# Fitting a nanobody to a minor tail protein

A phenylalanine on a helix of our target, a minor tail protein, offers its ring to the loops of a nanobody. We follow that binder through successive mutations, each tried on the incumbent, the best design so far. Every structure and every effect on binding comes from computation rather than experiment.

Target sequence: MSTAMAPATVGSILTTVEDLDALPVGTIVLGDPEGTHSYEDNRQLALQKRSDGDSPAYWFPSWDTDIFNAIASDEAVERFHLGPFQVLWLPPAG

Starting nanobody: QVQLQESGGGLVQPGGSLRLSCAASGTDHEIPSMGWYRQAPGKERELVASINYRLIAKYAESVEGRFTISRDNVKNTLYLQMNSLKPEDTAMYYCRDDIFGSWGQGTQVTVSS

Here is the predicted structure of the unmutated complex.
């Protein structure tokens, strides 16, 4: 068993690729929830995890469902530095 | 704050070419998606082309086949190669960070005989 954090709840602050990958499809998170980049940029960005069922899940800006703007968890954390991420909403359990 | 600076506009004859550049500064992070937009006097600003971090591009129908968008992710620089220019392409051209909505100041392209 890998070392994993407890399951996320609404309000959880997540920082790692593994944490984002573990979230269920449909989850909405807010990047940079404390506005720590607000001195230079307002980089708060709401993202929703989506999948069409036949593809890997990606994070989408809240205003766009086009794969063109889809962001993988590793890109969100490591390339675009969009974190940390606060869970805003979790889909209901099945 | 991301600062976007366009360059490369000018006056050119129909059938001519121009290459626009947009330098992004004020961030150490790569920008997921960027685009070129244009606005002619009295018209709404319209999308010309956009490109994502994976170098997949989209074009307005009016420019497809004539314009090529590209980007250098290392330099955070966006380009628009405009060939076979027509008077209808006359407009102020703007660079944009399509995720966070930052705009450049624009560069004027004028196509006239």
């Amino acid at each position: 068993m890998s070392t994993a954090m407890a399951p996320a709840t609404v309000g959880s602050i997540l920082t790692t690729v593994e944490d984002l990958d573990a979230l269920p499809v449909g989850t909405i998170v807010l990047g940079d929830p404390e506005g720590t980049h607000s001195y230079e940029d307002n980089r708060q960005l709401a993202l929703q995890k989506r999948s069409d069922g036949d593809s890997p899940a990606y994070w989408f800006p809240s205003w766009d469902t086009d794969i063109f703007n889809a962001i993988a968890s590793d890109e969100a954390v490591e390339r675009f530095h969009l974190g940390p991420f606060q869970v805003l909403w979790l889909p209901p359990a099945g | 704050q991301v600062q976007l600076q366009e360059s490369g506009g000018g006056l050119v004859q129909p059938g001519g070419s121009l290459r626009l550049s947009c330098a992004a500064s004020g961030t150490d992070h790569e920008i997921p998606s960027m685009g070129w937009y244009r606005q002619a006097p009295g018209k709404e600003r319209e999308l010309v082309a956009s490109i994502n971090y994976r170098l997949i591009a989209k074009y307005a129908e009016s420019v497809e086949g004539r314009f090529t968008i590209s980007r250098d992710n290392v330099k955070n620089t966006l380009y628009l190669q405009m060939n076979s220019l027509k008077p209808e392409d006359t407009a102020m051209y703007y660079c944009r960070d399509d995720i966070f909505g930052s705009w450049g100041q624009g560069t004027q392209v004028t196509v006239s005989s």

Numbering runs sequentially along each chain and follows no antibody scheme. The phenylalanine is target F80, and binder H29, E30 and P32 in the CDR1 loop gather around it with Y53 from CDR2. Other CDR2 residues surround target F68, while I99 and F100 in CDR3 meet target L45.

## Round 1

Is the nanobody a worse binder after P32->V than the starting design is? No, it is predicted to bind better.

In CDR1, proline rests against target F80. Valine keeps that contact and also reaches target I71, while binder H29 gains a hydrogen bond to target R43. A branched hydrocarbon probably suits the space between these two nonpolar side chains better than a compact ring. This variant becomes the incumbent.

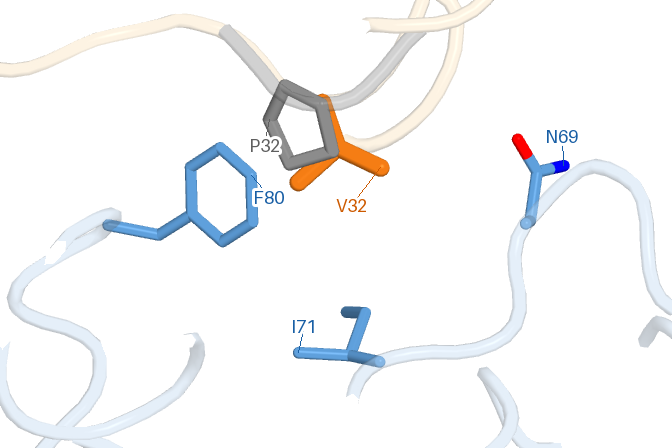
P32->V, with the old side chain gray, the new one orange, and target N69, I71 and F80 blue. In every panel, a dashed line is a polar contact in that particular model; the discussion ignores those that don't recur across predictions.

## Round 2

If we introduce I56->E, should we expect the binder to improve? No, expect no meaningful change.

This CDR2 position only grazes target F68, whether it holds isoleucine or glutamate. It may be exposed enough for a charge to stay in water. The incumbent keeps I56.

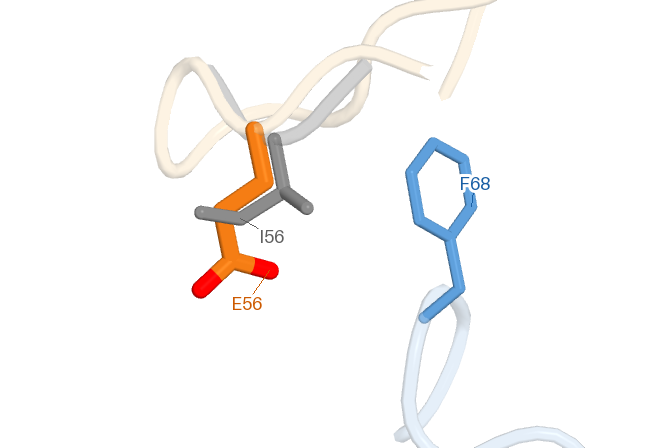
I56->E beside target F68.

## Round 3

Judge the variant with H29->E and D98->N: does binding to the target drop? No, in the model it climbs.

In CDR1, H29 hydrogen-bonds to target R43 and lies against F80 and H81. Glutamate instead meets target Y39 and H81, hydrogen-bonding to the latter. In CDR3, position 98 only brushes target W63 before and after. Elsewhere, binder Y53 gains target I71 and binder F100 loses target L82, among other shifts.

The new polar pairing at position 29 is a plausible cause, but this round cannot separate the mutations. Both pass into the incumbent.

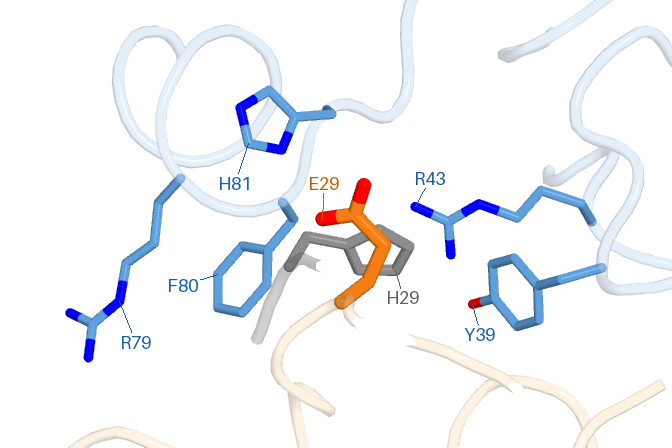
H29->E among target Y39, R43, F80 and H81.

## Round 4

Does V32->I leave us with a worse binder than the incumbent? No, its computed binding is better.

Isoleucine touches the same target residues as valine, I71 and F80, and some contacts elsewhere disappear, including the salt bridge from binder R54 to target E75. The contacts alone do not explain the gain, though the extra carbon may fill the hydrophobic space more snugly. I32 is carried forward.

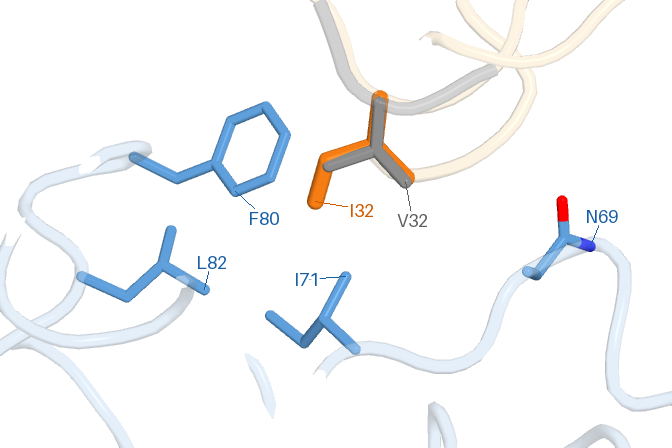
V32->I with target N69, I71, F80 and L82.

## Round 5

Should we expect an improvement from E30->S? No, expect a decline.

Glutamate in CDR1 forms a salt bridge with target R79 while leaning on F80. Serine still touches the ring, but it is short and neutral, and the bridge vanishes. That lost charge pair is the likely cost, and E30 stays.

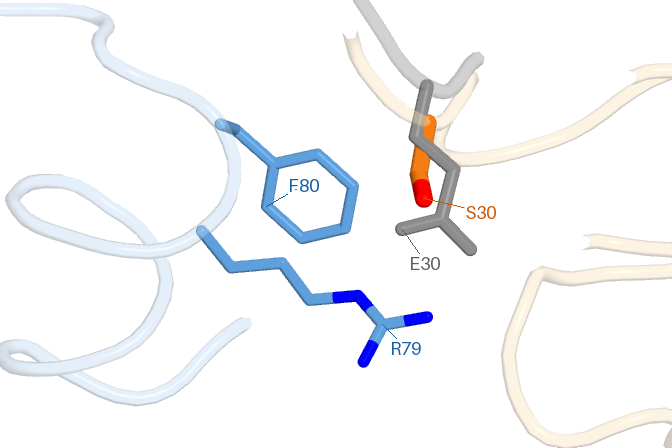
E30->S next to target R79 and F80.

## Round 6

Consider S33->Q together with K58->Y: does binding drop? Yes, predicted binding drops sharply.

In CDR1, glutamine preserves serine's hydrogen bond to target N69 and adds contact with F68. In CDR2, tyrosine gives up lysine's salt bridge to target D66 and hardly reaches F68. Binder Y53 and I99 also lose their respective contacts with target I71 and N69.

Crowding at position 33, the missing charge at 58, or both could be responsible. Neither mutation is kept.

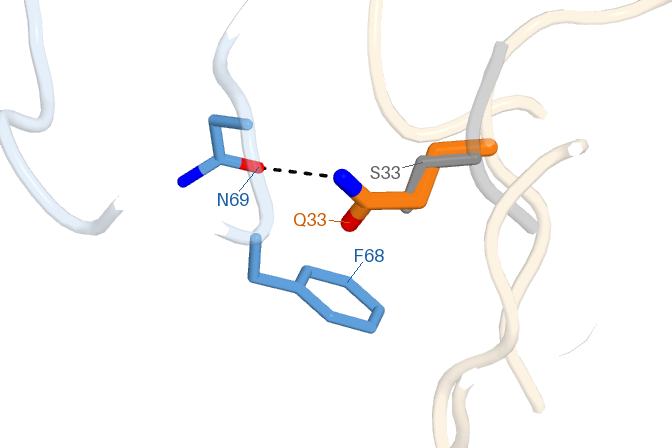
S33->Q with target F68 and N69.

## Round 7

Is the binder worse than the incumbent after G26->N and Y53->G? Yes, it is modelled to bind worse.

In CDR2, Y53 spreads across target I71, E75, R79 and F80 and hydrogen-bonds to E75. Glycine offers only a backbone hydrogen bond to target R79. Position 26 in CDR1 merely trades a faint touch on target Y39 for one on E40.

Removing the ring seems the likelier cause, although neither mutation is tested alone. The incumbent stands.

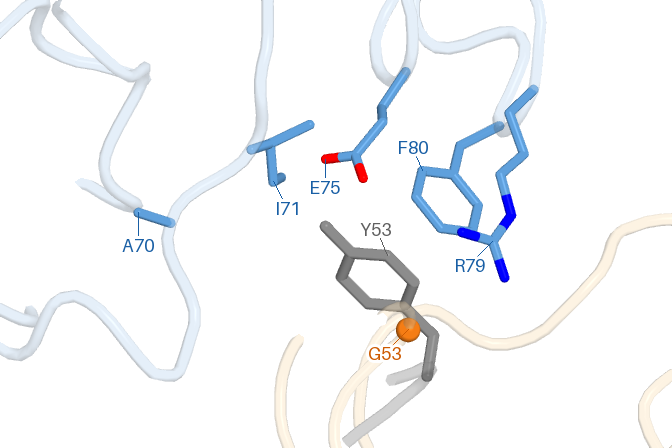
Y53->G facing target I71, E75, R79 and F80.

## Round 8

If we make K58->R, should the binder improve? No, expect it to stay about level.

Arginine reproduces both of lysine's interactions, the salt bridge to target D66 and the contact with F68. Either long, positive side chain appears able to do this job. K58 remains.

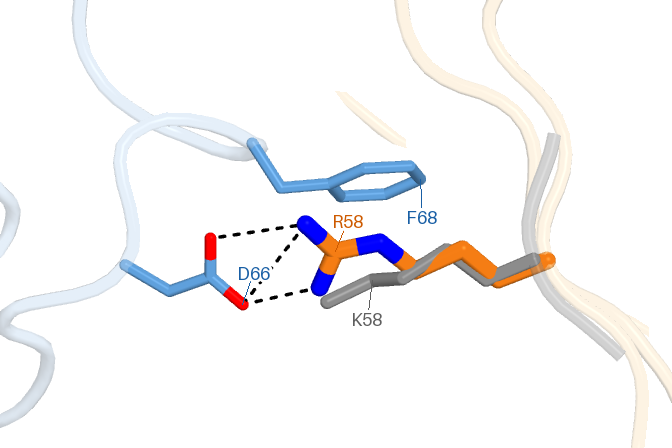
K58->R alongside target D66 and F68.

## Round 9

Take the F100->D variant: does binding fall? Yes, it is predicted to fall.

The CDR3 phenylalanine lies against target R43 and L45. Aspartate loses both and just skims target N42. A nearby arginine might seem to invite an acid, yet no salt bridge forms between them, which suggests that this spot rewards a broad nonpolar surface. We retain F100.

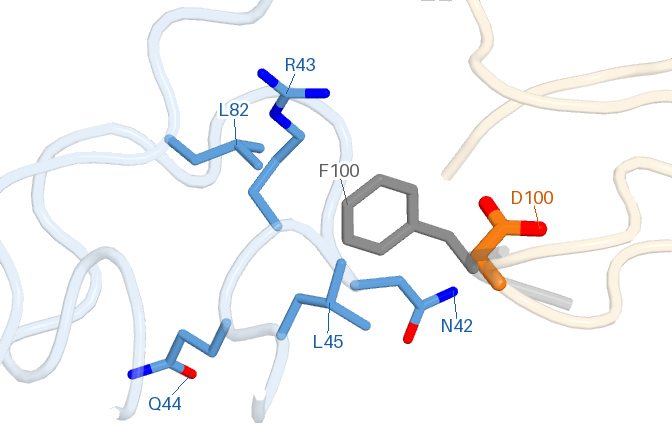
F100->D near target N42, R43 and L45.

## Round 10

Does D28->E make a worse binder than the incumbent? No, its modelled binding is about the same.

Both acids make only glancing contact with target Y39. Lengthening this CDR1 side chain finds no new partner, which probably explains the indifference. D28 stays in place.

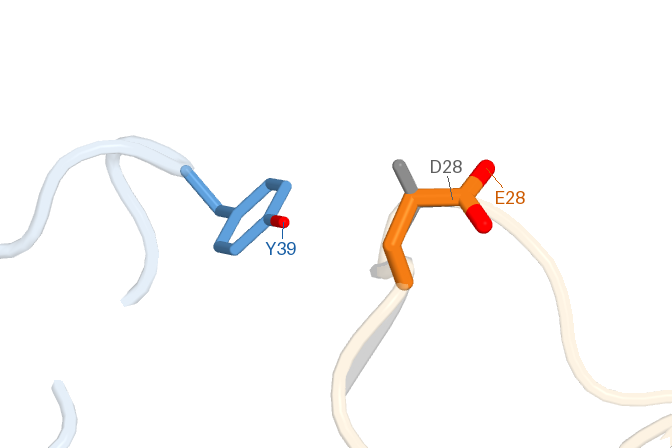
D28->E beside target Y39.

## Round 11

Would introducing N52->K improve the binder? No, expect a steep decline.

In CDR2, asparagine sits against target F68 and hydrogen-bonds to its backbone. Lysine does the same and adds a bond to the backbone of target A70. Around it, binder Y53 loses target I71 and binder I56 loses target F68, while binder R96 and I99 gain contacts.

These exchanges do not readily explain so large a loss. Perhaps a long, charged side chain is costly to bury here and displaces its neighbours. N52 is retained.

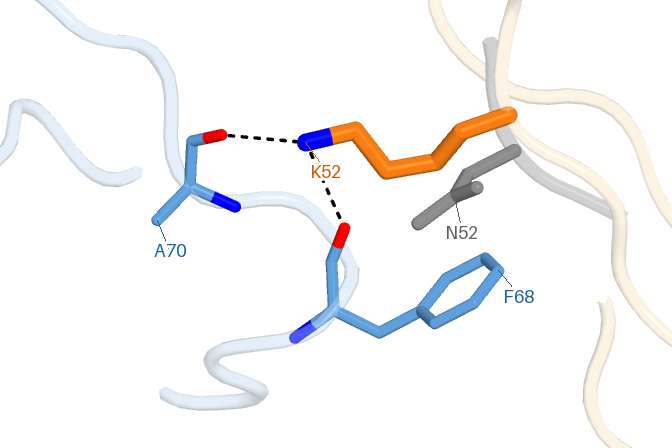
N52->K with target F68 and A70.

## Round 12

Judge I32->L: does binding to the target weaken? Yes, in the prediction it does.

Leucine keeps isoleucine's contacts with target I71 and F80 and even adds N69, so no lost partner accounts for the result. Shape may matter: valine and isoleucine both branch at the first side-chain carbon, whereas leucine branches farther out. The incumbent keeps I32.

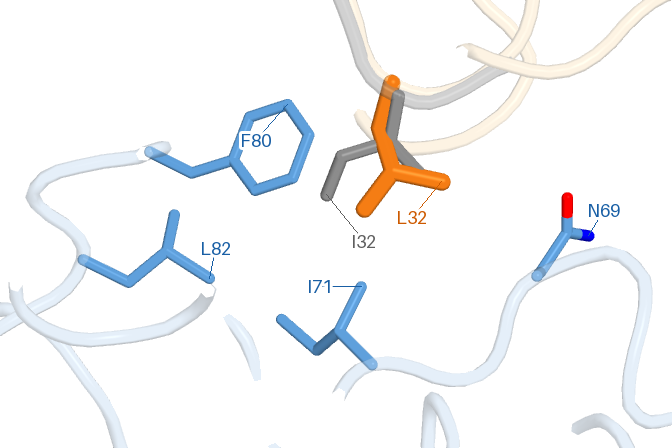
I32->L among target N69, I71, F80 and L82.

## Round 13

With E30->R and N98->L, is the binder worse than the incumbent? Yes, it is computed to bind worse.

Arginine puts a positive charge where glutamate pairs with target R79. It keeps contact with target F80 and hydrogen-bonds to H81, but the salt bridge is gone and binder E29 loses its own hold on that histidine. Position 98 still scarcely meets target W63.

The charge reversal is the likelier cause given round 5, though leucine may contribute. Both mutations are set aside.

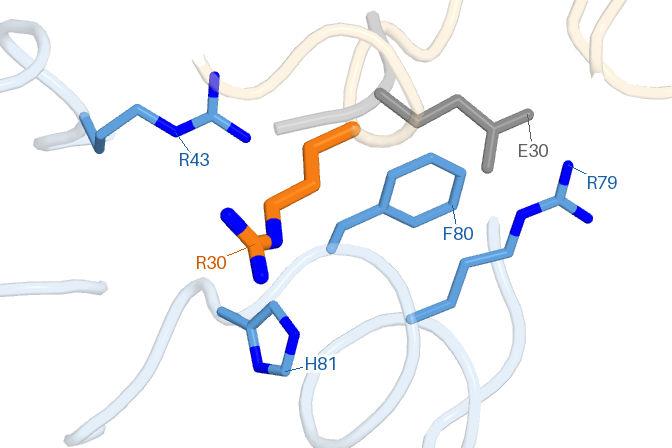
E30->R with target R43, R79, F80 and H81.

## Round 14

If we pair T27->N with E30->Q, should we expect a gain? No, expect weaker binding.

In CDR1, asparagine loosens threonine's contact with target Y39. Glutamine lies against target R79 and F80, replacing the salt bridge with a hydrogen bond. Binder E29 also swaps its hydrogen bond to target H81 for a salt bridge to R43.

The result fits a preference for negative charge at position 30, but the change at 27 could matter too. The incumbent is unchanged.

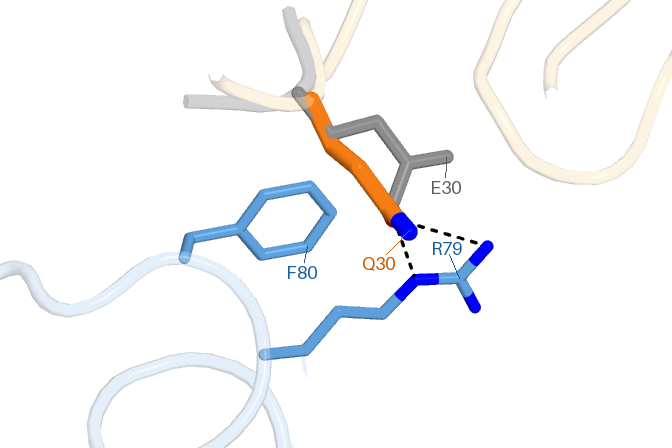
E30->Q facing target R79 and F80.

## Round 15

Now weigh I99->G: does binding drop? Yes, modelled binding drops a long way.

This CDR3 isoleucine nestles against target L45, W63 and N69. Glycine leaves only a backbone hydrogen bond to target W63. Removing the side chain probably opens a hydrophobic gap and may also slacken the loop. I99 stays.

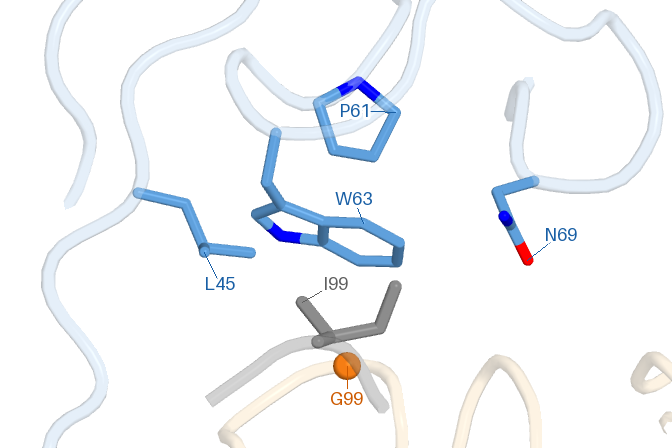
I99->G with target L45, P61, W63 and N69.

## Round 16

Is the D28->M variant a poorer binder than the incumbent? No, it is expected to bind about as well.

Aspartate only brushes target Y39, and methionine finds no lasting partner. Elsewhere, binder E29 lets go of target H81 and binder E30 loses its salt bridge, while new hydrogen bonds join the binder's E29 backbone to target R79 and binder Y53 to the backbone of target A70. These shifts may offset one another. We keep D28.

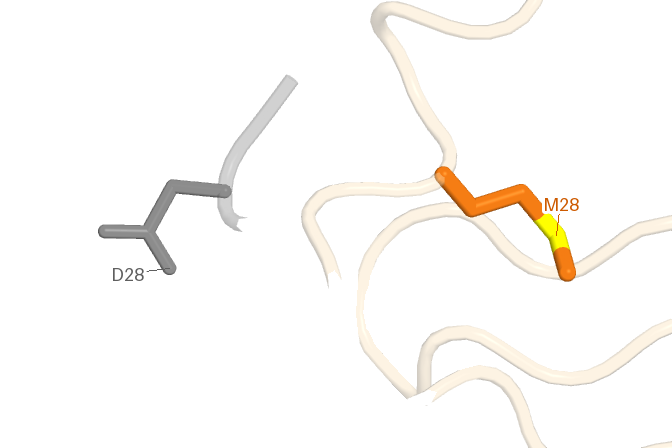
D28->M, with the old binder laid onto the new pose.

## Round 17

Should we look for an improvement after E30->Y? No, a decline is expected.

Tyrosine rests on target R79 and F80 but cannot reproduce glutamate's salt bridge. As with serine, touching the target's ring seems insufficient without the negative charge. E30 remains in the incumbent.

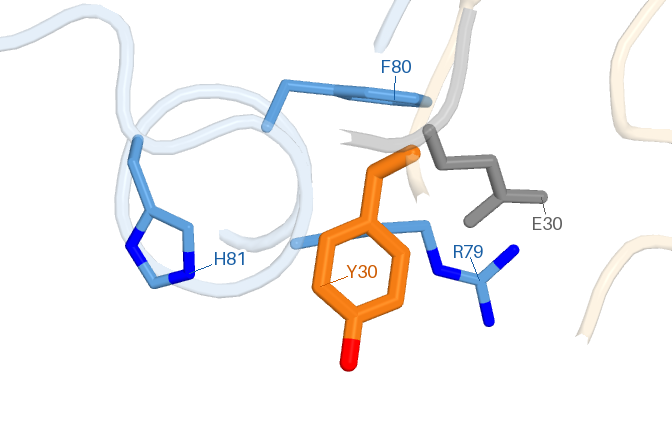
E30->Y near target R79, F80 and H81.

## Round 18

Judge the E29->H variant: does binding drop? Yes, computed binding drops.

Restoring histidine brings back its hydrogen bond to target R43 and its contact with F80, but sacrifices the contact with target Y39 and the hydrogen bond to H81. Because binder N98 is untouched, this comparison isolates position 29 and suggests that glutamate contributes to the gain in round 3. E29 is kept.

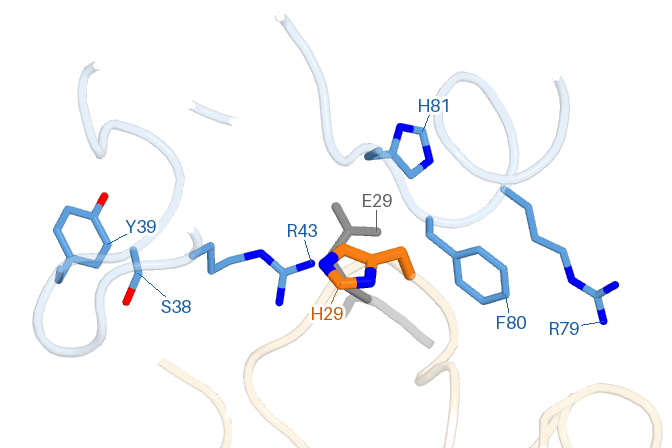
E29->H among target Y39, R43, F80 and H81.

## What this target wants from a binder

The best design is the incumbent from round 4, which differs from the start by H29->E, P32->I and D98->N. It is predicted to bind far better than the starting nanobody, and its interface is modelled with confidence.

Final nanobody: QVQLQESGGGLVQPGGSLRLSCAASGTDEEIISMGWYRQAPGKERELVASINYRLIAKYAESVEGRFTISRDNVKNTLYLQMNSLKPEDTAMYYCRDNIFGSWGQGTQVTVSS

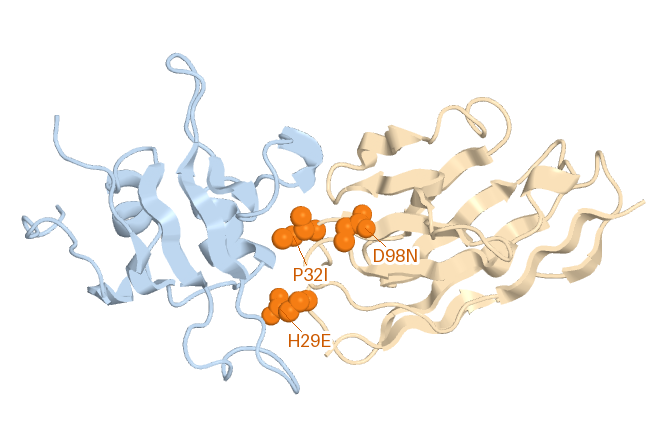
The whole final complex, with the target pale blue, the binder pale orange, and side chains that differ from the start as orange spheres.

Around target F80, the predictions favor isoleucine at binder position 32, reaching across to target I71, with glutamate at binder 29 for target Y39 and H81 and another at binder 30 for target R79. They also favor bulky hydrophobic side chains at binder 99 and 100, covering target L45 and its neighbours.

Around target F68, they favor a compact, neutral asparagine at binder 52 and accept either lysine or arginine at binder 58, opposite target D66. Keeping the binder's small S33 and aromatic Y53 looks prudent, though that evidence comes from paired mutations. Binder positions 28 and 56 tolerate the replacements tried, and the value of N98 remains unresolved.

The predictions argue most strongly against lysine at binder 52, glycine at 99, and the combination of glutamine at 33 with tyrosine at 58. They also discourage removing the acid at 30, restoring histidine at 29, and placing leucine at 32 or aspartate at 100.